# Mutations in a nanobody directed at an Actinomycetes lipoprotein

The target was a periplasmic or secreted lipoprotein from Actinomycetes, possibly a single domain of it.

Target sequence: MTGEFPSLEARQLLRVLGRLGYRVTRQDGSSHRWLEADGRPRLRLAFHDRVTVGPGLVRQILVKQVGLTVEEALEVIHGD

Starting nanobody, numbered sequentially rather than by an antibody scheme: QLQLVESGGGLVQPGGSLRLSCEASGFTVSSYATAWYRQAPGKQRELVAFIKGNGYTNYADSVKGRFTISRDNAKNTVYLQMNSLRPEDTAIYYCAKLSYGYPNSDYNYWGKGTPVTVSS

All structures and outcomes were computed predictions, and none was measured in an experiment.

## Lysine in place of Tyr32

With lysine in place of the binder's Tyr32, in CDR1, the predicted interface was less stable than that of the starting design, which remained the reference. Neither could be placed reliably on the target, so contacts offered no explanation.

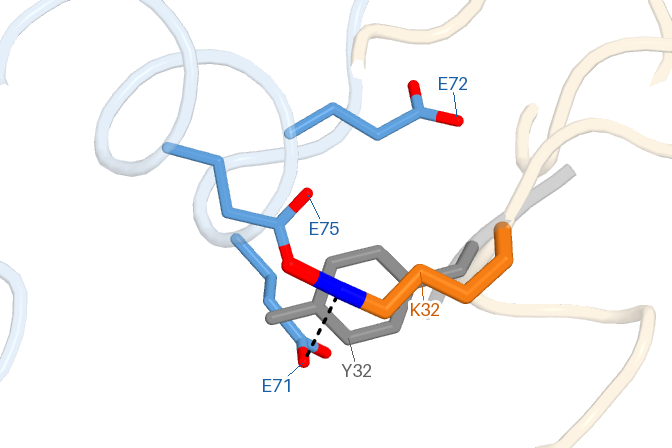
Lysine (orange) in place of binder Tyr32 (gray), with target Glu71, Glu72 and Glu75 (blue). The close-ups each come from a single predicted structure, whose polar contacts are dashed; the text counts only contacts that most of the models share.

## Tyrosine in place of Asn104

When the binder received Tyr104 in CDR3, the complex was predicted to form less readily. Its position on the target remained uncertain, and the mutation was dropped.

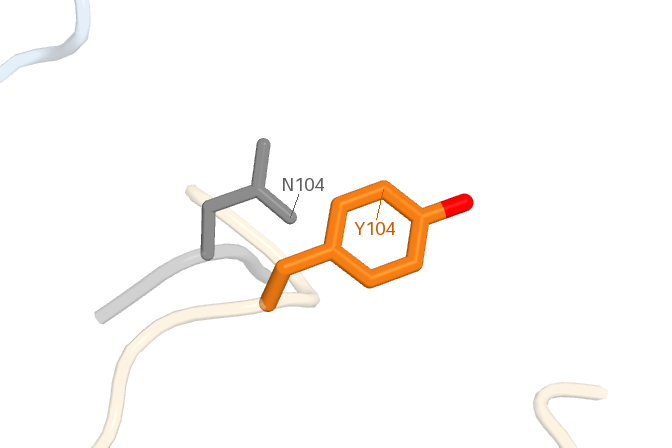
Tyrosine in place of binder Asn104, with no target residue near enough to draw.

## Lysine in place of Tyr32 and glutamine in place of Lys52

Once Lys32 was paired with Gln52 in the binder's CDR2, binding was expected to decrease relative to the reference. No dependable structure showed why, and the pair was discarded.

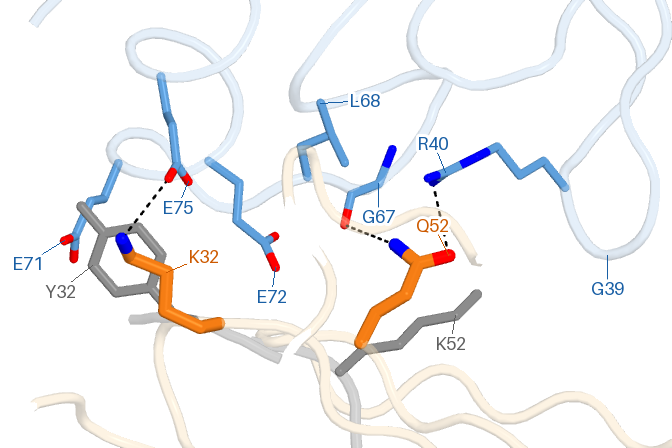
Lysine and glutamine in place of binder Tyr32 and Lys52, with target Arg40, Glu71 and Glu72.

## Lysine in place of Tyr32 and glutamate in place of Tyr100

With Lys32 in CDR1 and Glu100 in CDR3, the binder's predicted hold was weaker. Two aromatic rings had given way to charges, but their surroundings were unresolved. The starting design stayed the reference.

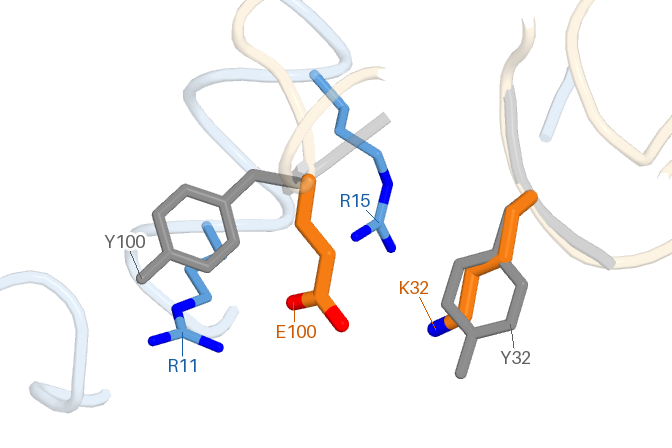
Lysine and glutamate in place of binder Tyr32 and Tyr100, with the earlier binder superposed on the new pose beside target Arg11 and Arg15.

## Glutamine in place of Lys52, asparagine in place of Tyr102 and glycine in place of Asp106

When Gln52, Asn102 and Gly106 entered the binder, predicted binding improved. This variant became the reference and was the first with a well-defined interface.

In CDR3, Asn102 hydrogen-bonded to the backbone of target Arg19 and rested against target Leu20, a role suited to a compact amide. Binder Gln52 only grazed target Gly39 and Arg40, while Gly106 made no persistent contact. The three contributions could not be separated.

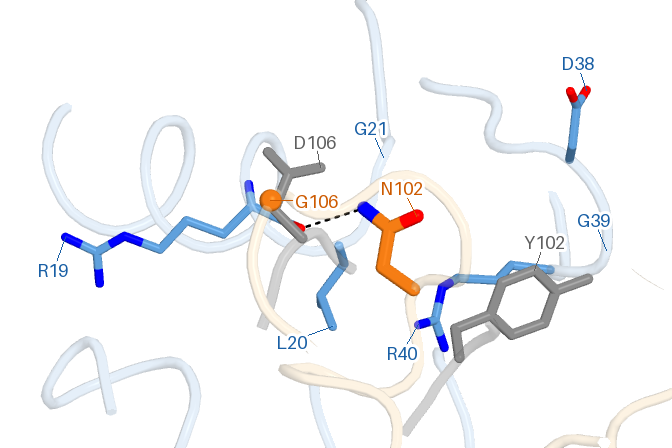
Asparagine and glycine in place of binder Tyr102 and Asp106, with target Arg19, Leu20 and Arg40.

## Lysine in place of Ser31

The Lys31 form of the binder was predicted to grip about as tightly as the reference and was not retained. Like serine, this CDR1 lysine lay against target Glu71 and hydrogen-bonded through its backbone to target Thr69. It added a salt bridge to Glu71, and binder Gln52 gained a hydrogen bond to the backbone of target Gly39. The cost of desolvating and ordering these groups may have cancelled the gains.

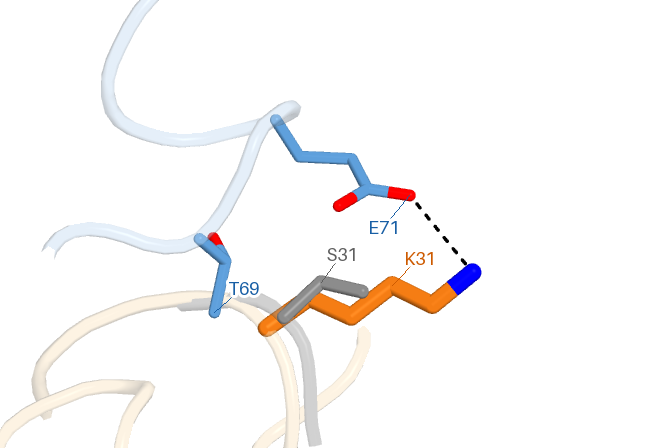
Lysine in place of binder Ser31, with target Thr69 and Glu71.

## Lysine in place of Ser31, arginine in place of Gly53 and aspartate in place of Asn58

With Lys31, Arg53 and Asp58 in the binder, the modelled interface was far less stable and no longer well defined. In the reference, which was kept, the backbone of CDR2 Gly53 hydrogen-bonded to target Glu72, and Asn58 brushed target Gly39. So close an approach may have left no room for arginine, although its effect was not isolated.

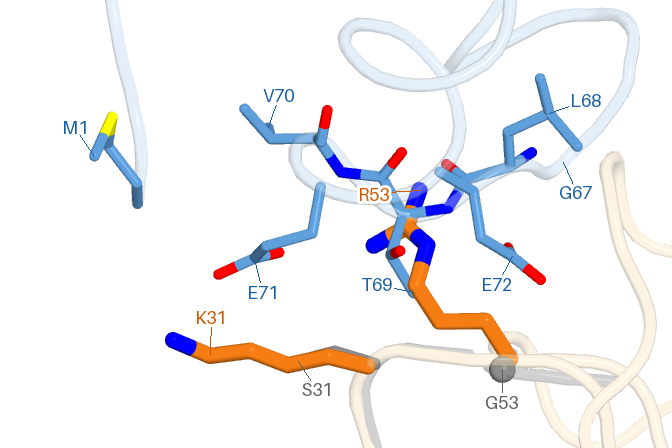
Lysine and arginine in place of binder Ser31 and Gly53, superposed on the earlier pose near target Thr69, Glu71 and Glu72.

## Arginine in place of Tyr100

When the binder carried Arg100, the complex was predicted to form less readily, and the reference stood. Tyr100 had packed against target Arg19, Glu75, Val76 and Gly79, with its backbone hydrogen-bonded to target Arg40. The variant had no reliable placement. A flexible cation probably substituted poorly for a ring on this partly nonpolar surface, especially beside Arg19.

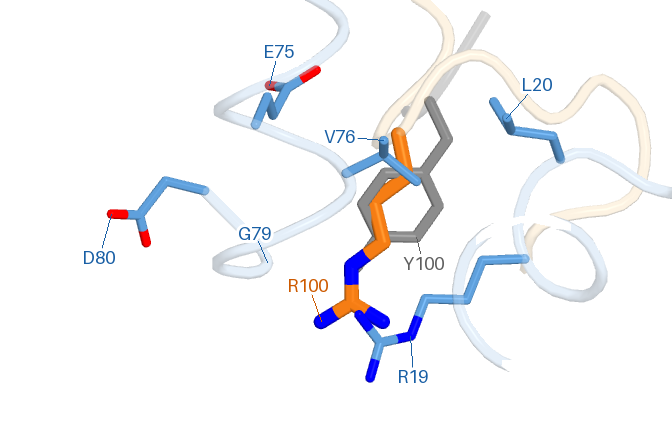
Arginine in place of binder Tyr100, with target Arg19, Glu75, Val76 and Gly79.

## Histidine in place of Tyr32, glutamine in place of Gly53 and arginine in place of Tyr100

Once His32, Gln53 and Arg100 were combined in the binder, binding was expected to fall far below the reference. The variant could not be positioned with confidence and was discarded. It repeated the unfavorable Arg100, enlarged position 53 and removed the Tyr32 ring that had lain across target Glu71, Glu72 and Glu75, plausibly disturbing all three loops.

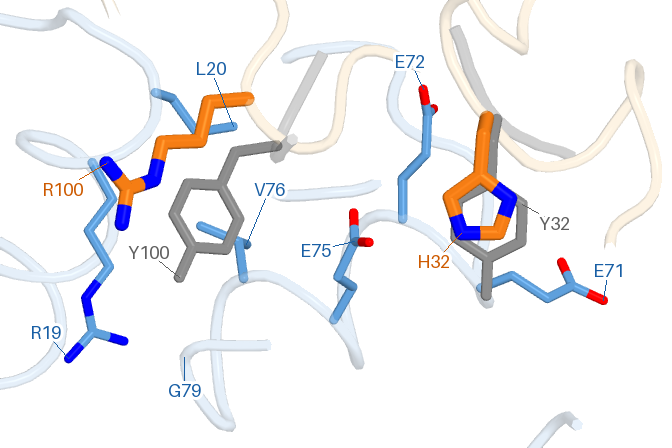
Histidine and arginine in place of binder Tyr32 and Tyr100, superposed on the earlier pose near target Arg19, Glu71 and Glu75.

## Lysine in place of Tyr32 and arginine in place of Ser99

With Lys32 and Arg99, the binder's predicted hold was far stronger, and this variant became the reference. Lys32 exchanged aromatic packing for a salt bridge with target Glu71. Arg99, in CDR3, hydrogen-bonded to the backbone of target Gly79, whereas serine had made no lasting contact.

Binder Phe50, Tyr56 and Tyr100 gained packing against target Asp38, Pro41 and Leu20, respectively. Binder Ser31 lost its packing against target Glu71, and Ala33 its backbone hydrogen bond to target Glu72. Lysine suited the acidic helix, but its poor showing in the starting background suggested that any benefit depended on the accompanying mutations.

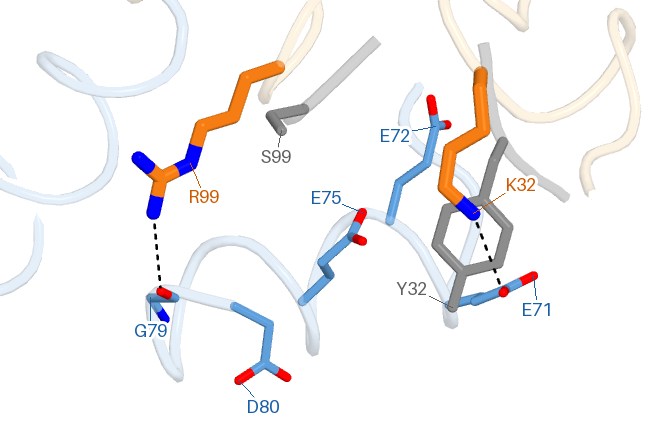
Lysine and arginine in place of binder Tyr32 and Ser99, with target Glu71, Glu75 and Gly79.

## Tyrosine in place of Phe50, aspartate in place of Asn54 and threonine in place of Ser105

When Tyr50, Asp54 and Thr105 entered the binder, predicted binding weakened sharply, and the reference was kept. In CDR2, Phe50 had packed against target Asp38 and Gly39, and Asn54 had hydrogen-bonded to the backbone of target Gly67. Binder Ser105 had no regular partner. Aspartate removed a hydrogen-bond donor and added negative charge near an acidic surface, but the variant's uncertain placement left this explanation tentative.

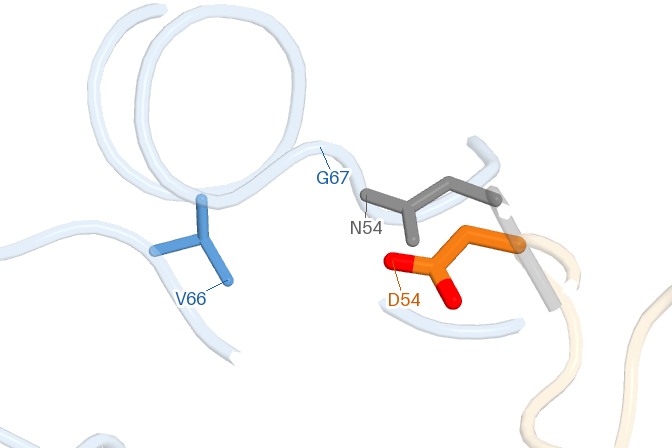
Aspartate in place of binder Asn54, with target Val66 and Gly67.

## Lysine in place of Asn58 and aspartate in place of Tyr100

The binder bearing Lys58 and Asp100 was predicted to grip far less tightly, lacked a settled orientation and was dropped. Asn58 had only skimmed the target. Tyr100, however, had packed against target Arg19, Leu20, Val76, Gly79 and Asp80 and hydrogen-bonded to the backbones of the last two. Its loss was the likelier cause, since a short carboxylate could hardly span that surface.

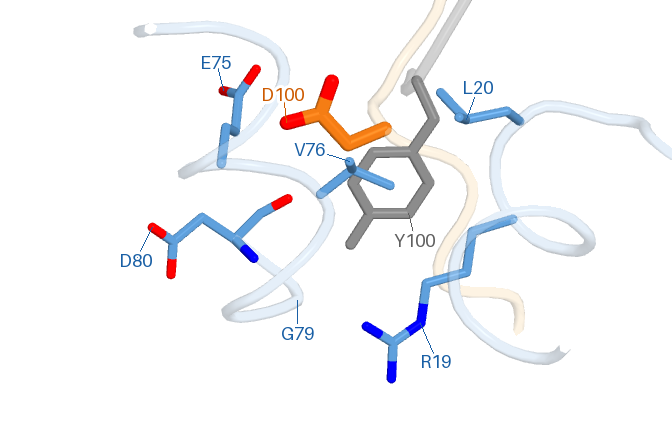
Aspartate in place of binder Tyr100, superposed on the earlier pose near target Leu20, Val76 and Asp80.

## Lysine in place of Ser31 and tyrosine in place of Asn102

With Lys31 and Tyr102 in the binder, the computed interface was far less stable and poorly defined, so the reference stood. Asn102 had hydrogen-bonded to the backbone of target Arg19 while fitting against target Leu20 and Gly21. Because Lys31 alone had been neutral in an earlier background, the bulky tyrosine was the more probable cause.

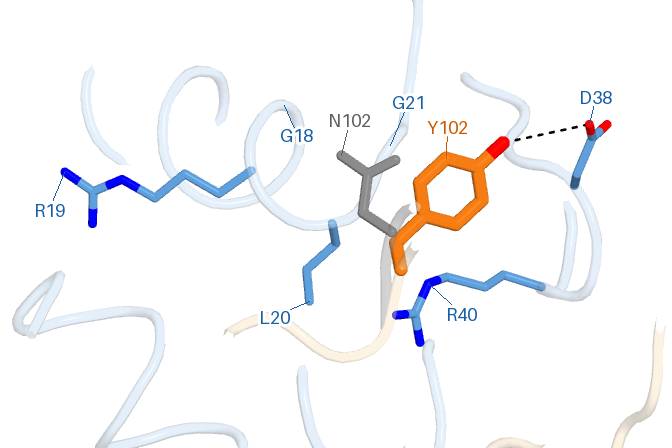
Tyrosine in place of binder Asn102, with target Arg19, Leu20 and Gly21.

## Tyrosine in place of Lys32 and asparagine in place of Gln52

When the binder carried Tyr32 and Asn52, the complex was predicted to form far less readily, and neither mutation was kept. Packing against target Glu71 and Glu75 replaced the salt bridge, and the shorter Asn52 scarcely reached target Arg40, against which glutamine had rested. The packing gained earlier by binder Phe50, Tyr56 and Tyr100 disappeared, while the old Ser31 and Ala33 contacts returned. This reversal suggested that Lys32 helped seat the binder, although Asn52 may have shared responsibility.

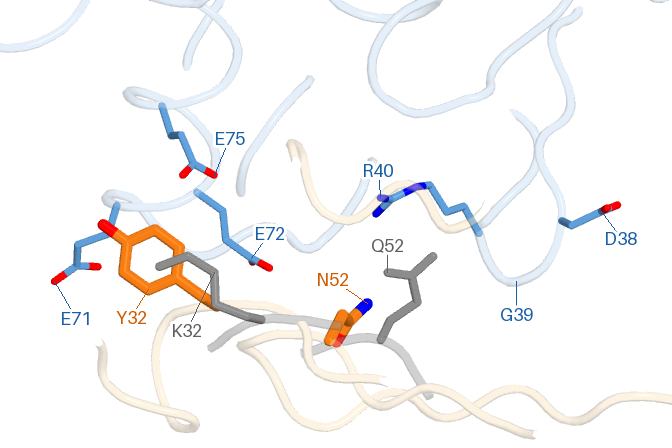
Tyrosine and asparagine in place of binder Lys32 and Gln52, with target Arg40, Glu71 and Glu75.

## Tyrosine in place of Ser31, valine in place of Asn58 and histidine in place of Arg99

Once Tyr31, Val58 and His99 were combined in the binder, binding was expected to decrease, and the reference was retained. Positions 31 and 58 remained marginal. His99 merely brushed target Arg19, and both it and binder Tyr100 lacked the earlier hydrogen bonds to the backbone of target Gly79. Binder Asn54 also left target Gly67, although Gln52 gained contacts with target Asp38 and Gly39. Histidine may have lacked the reach of arginine.

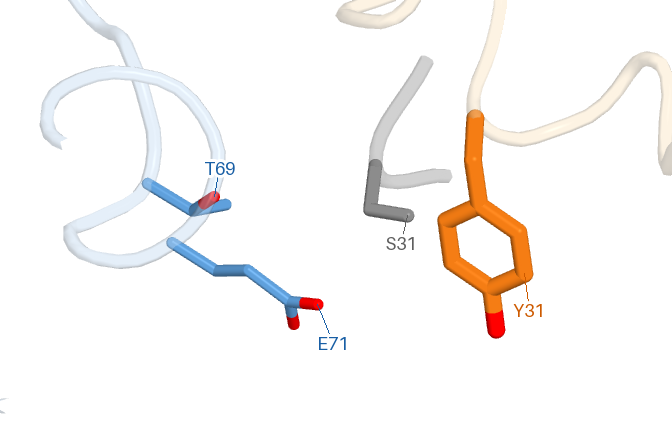
Tyrosine in place of binder Ser31, with target Thr69 and Glu71.

## Serine in place of Gly53

In the Ser53 variant, the binder's predicted hold was stronger, making it the reference. Glycine had by then only grazed target Glu72, whereas serine hydrogen-bonded to it, apparently outweighing the lost contacts between binder Asn54 and target Gly67. A small hydroxyl donor plausibly fitted where arginine and glutamine had been too large.

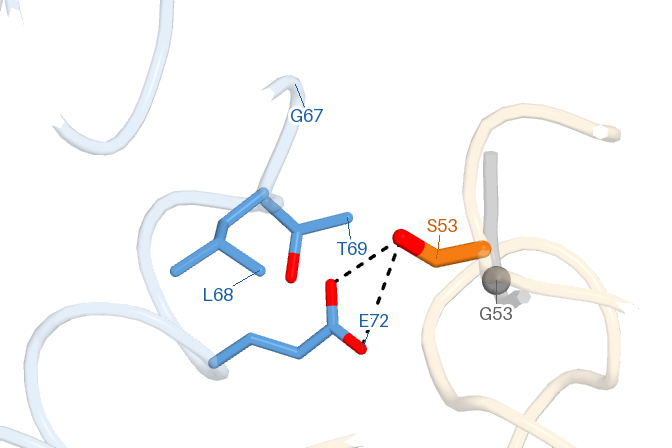
Serine in place of binder Gly53, with target Gly67 and Glu72.

## Asparagine in place of Phe50 and tyrosine in place of Asn104

When Asn50 and Tyr104 entered the binder, predicted binding improved, and both were kept. Position 50 gave up its packing against target Asp38, while position 104, previously without a steady partner, both packed against Asp38 and hydrogen-bonded to it. Binder Asn54 and Asn58 gained packing against target Gly67 and Asp38, respectively. Tyr104 alone had been unfavorable in the starting design, so it probably needed an established interface, the space vacated by Phe50, or both.

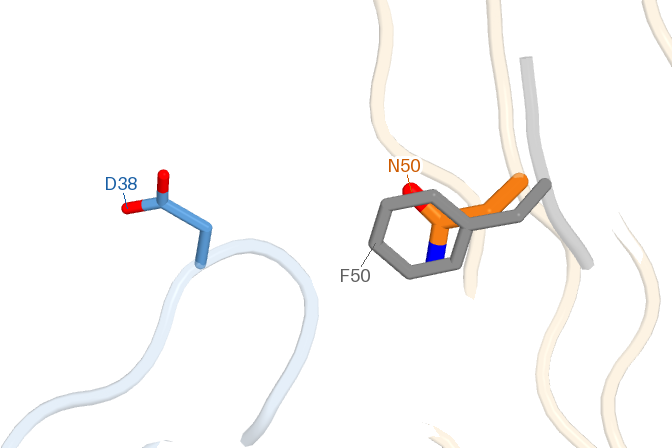
Asparagine in place of binder Phe50, with target Asp38.

## The resulting design and what the predictions favored

This variant was the best overall, with a confidently modelled interface and far stronger predicted binding than the starting design. It carried Lys32, Asn50, Gln52, Ser53, Arg99, Asn102, Tyr104 and Gly106.

Final sequence: QLQLVESGGGLVQPGGSLRLSCEASGFTVSSKATAWYRQAPGKQRELVANIQSNGYTNYADSVKGRFTISRDNAKNTVYLQMNSLRPEDTAIYYCAKLRYGNPYSGYNYWGKGTPVTVSS

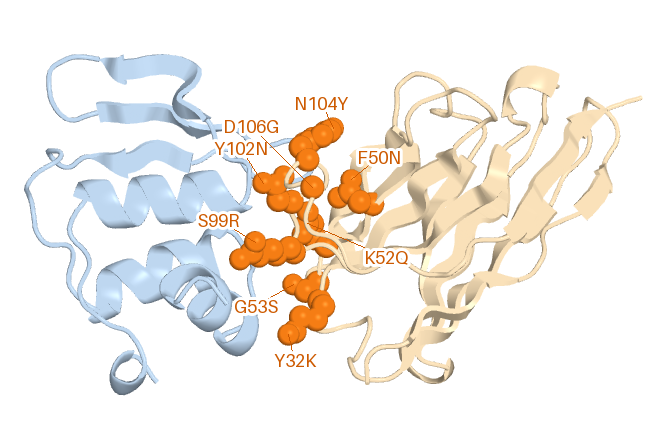
The final complex, with the target in pale blue, the binder in pale orange and the mutated side chains as orange spheres.

The predictions favored a binder anchored by CDR3. Tyr100 lay across target Arg19, Val76, Gly79 and Asp80, and its backbone and that of Gly101 hydrogen-bonded to target Arg40. Around it, the preferred side chains were a long donor at 99 for the backbone of target Gly79, a compact amide at 102 for that of target Arg19, and tyrosine at 104, paired with Asn50, for target Asp38.

On the target's acidic helix, they favored binder Lys32, finally bridging to target Glu71 and Glu75, and a small hydroxyl at 53 for target Glu72. Binder Asn54, Tyr56 and Asn58 added packing against the target's loops.

They disfavored charged replacements for binder Tyr100 and, on evidence from combined mutations only, bulk at 53 or 102 and aspartate at 54. An extra salt bridge from position 31 brought no predicted gain, and Lys32 and Tyr104 were favored only in combination with other mutations.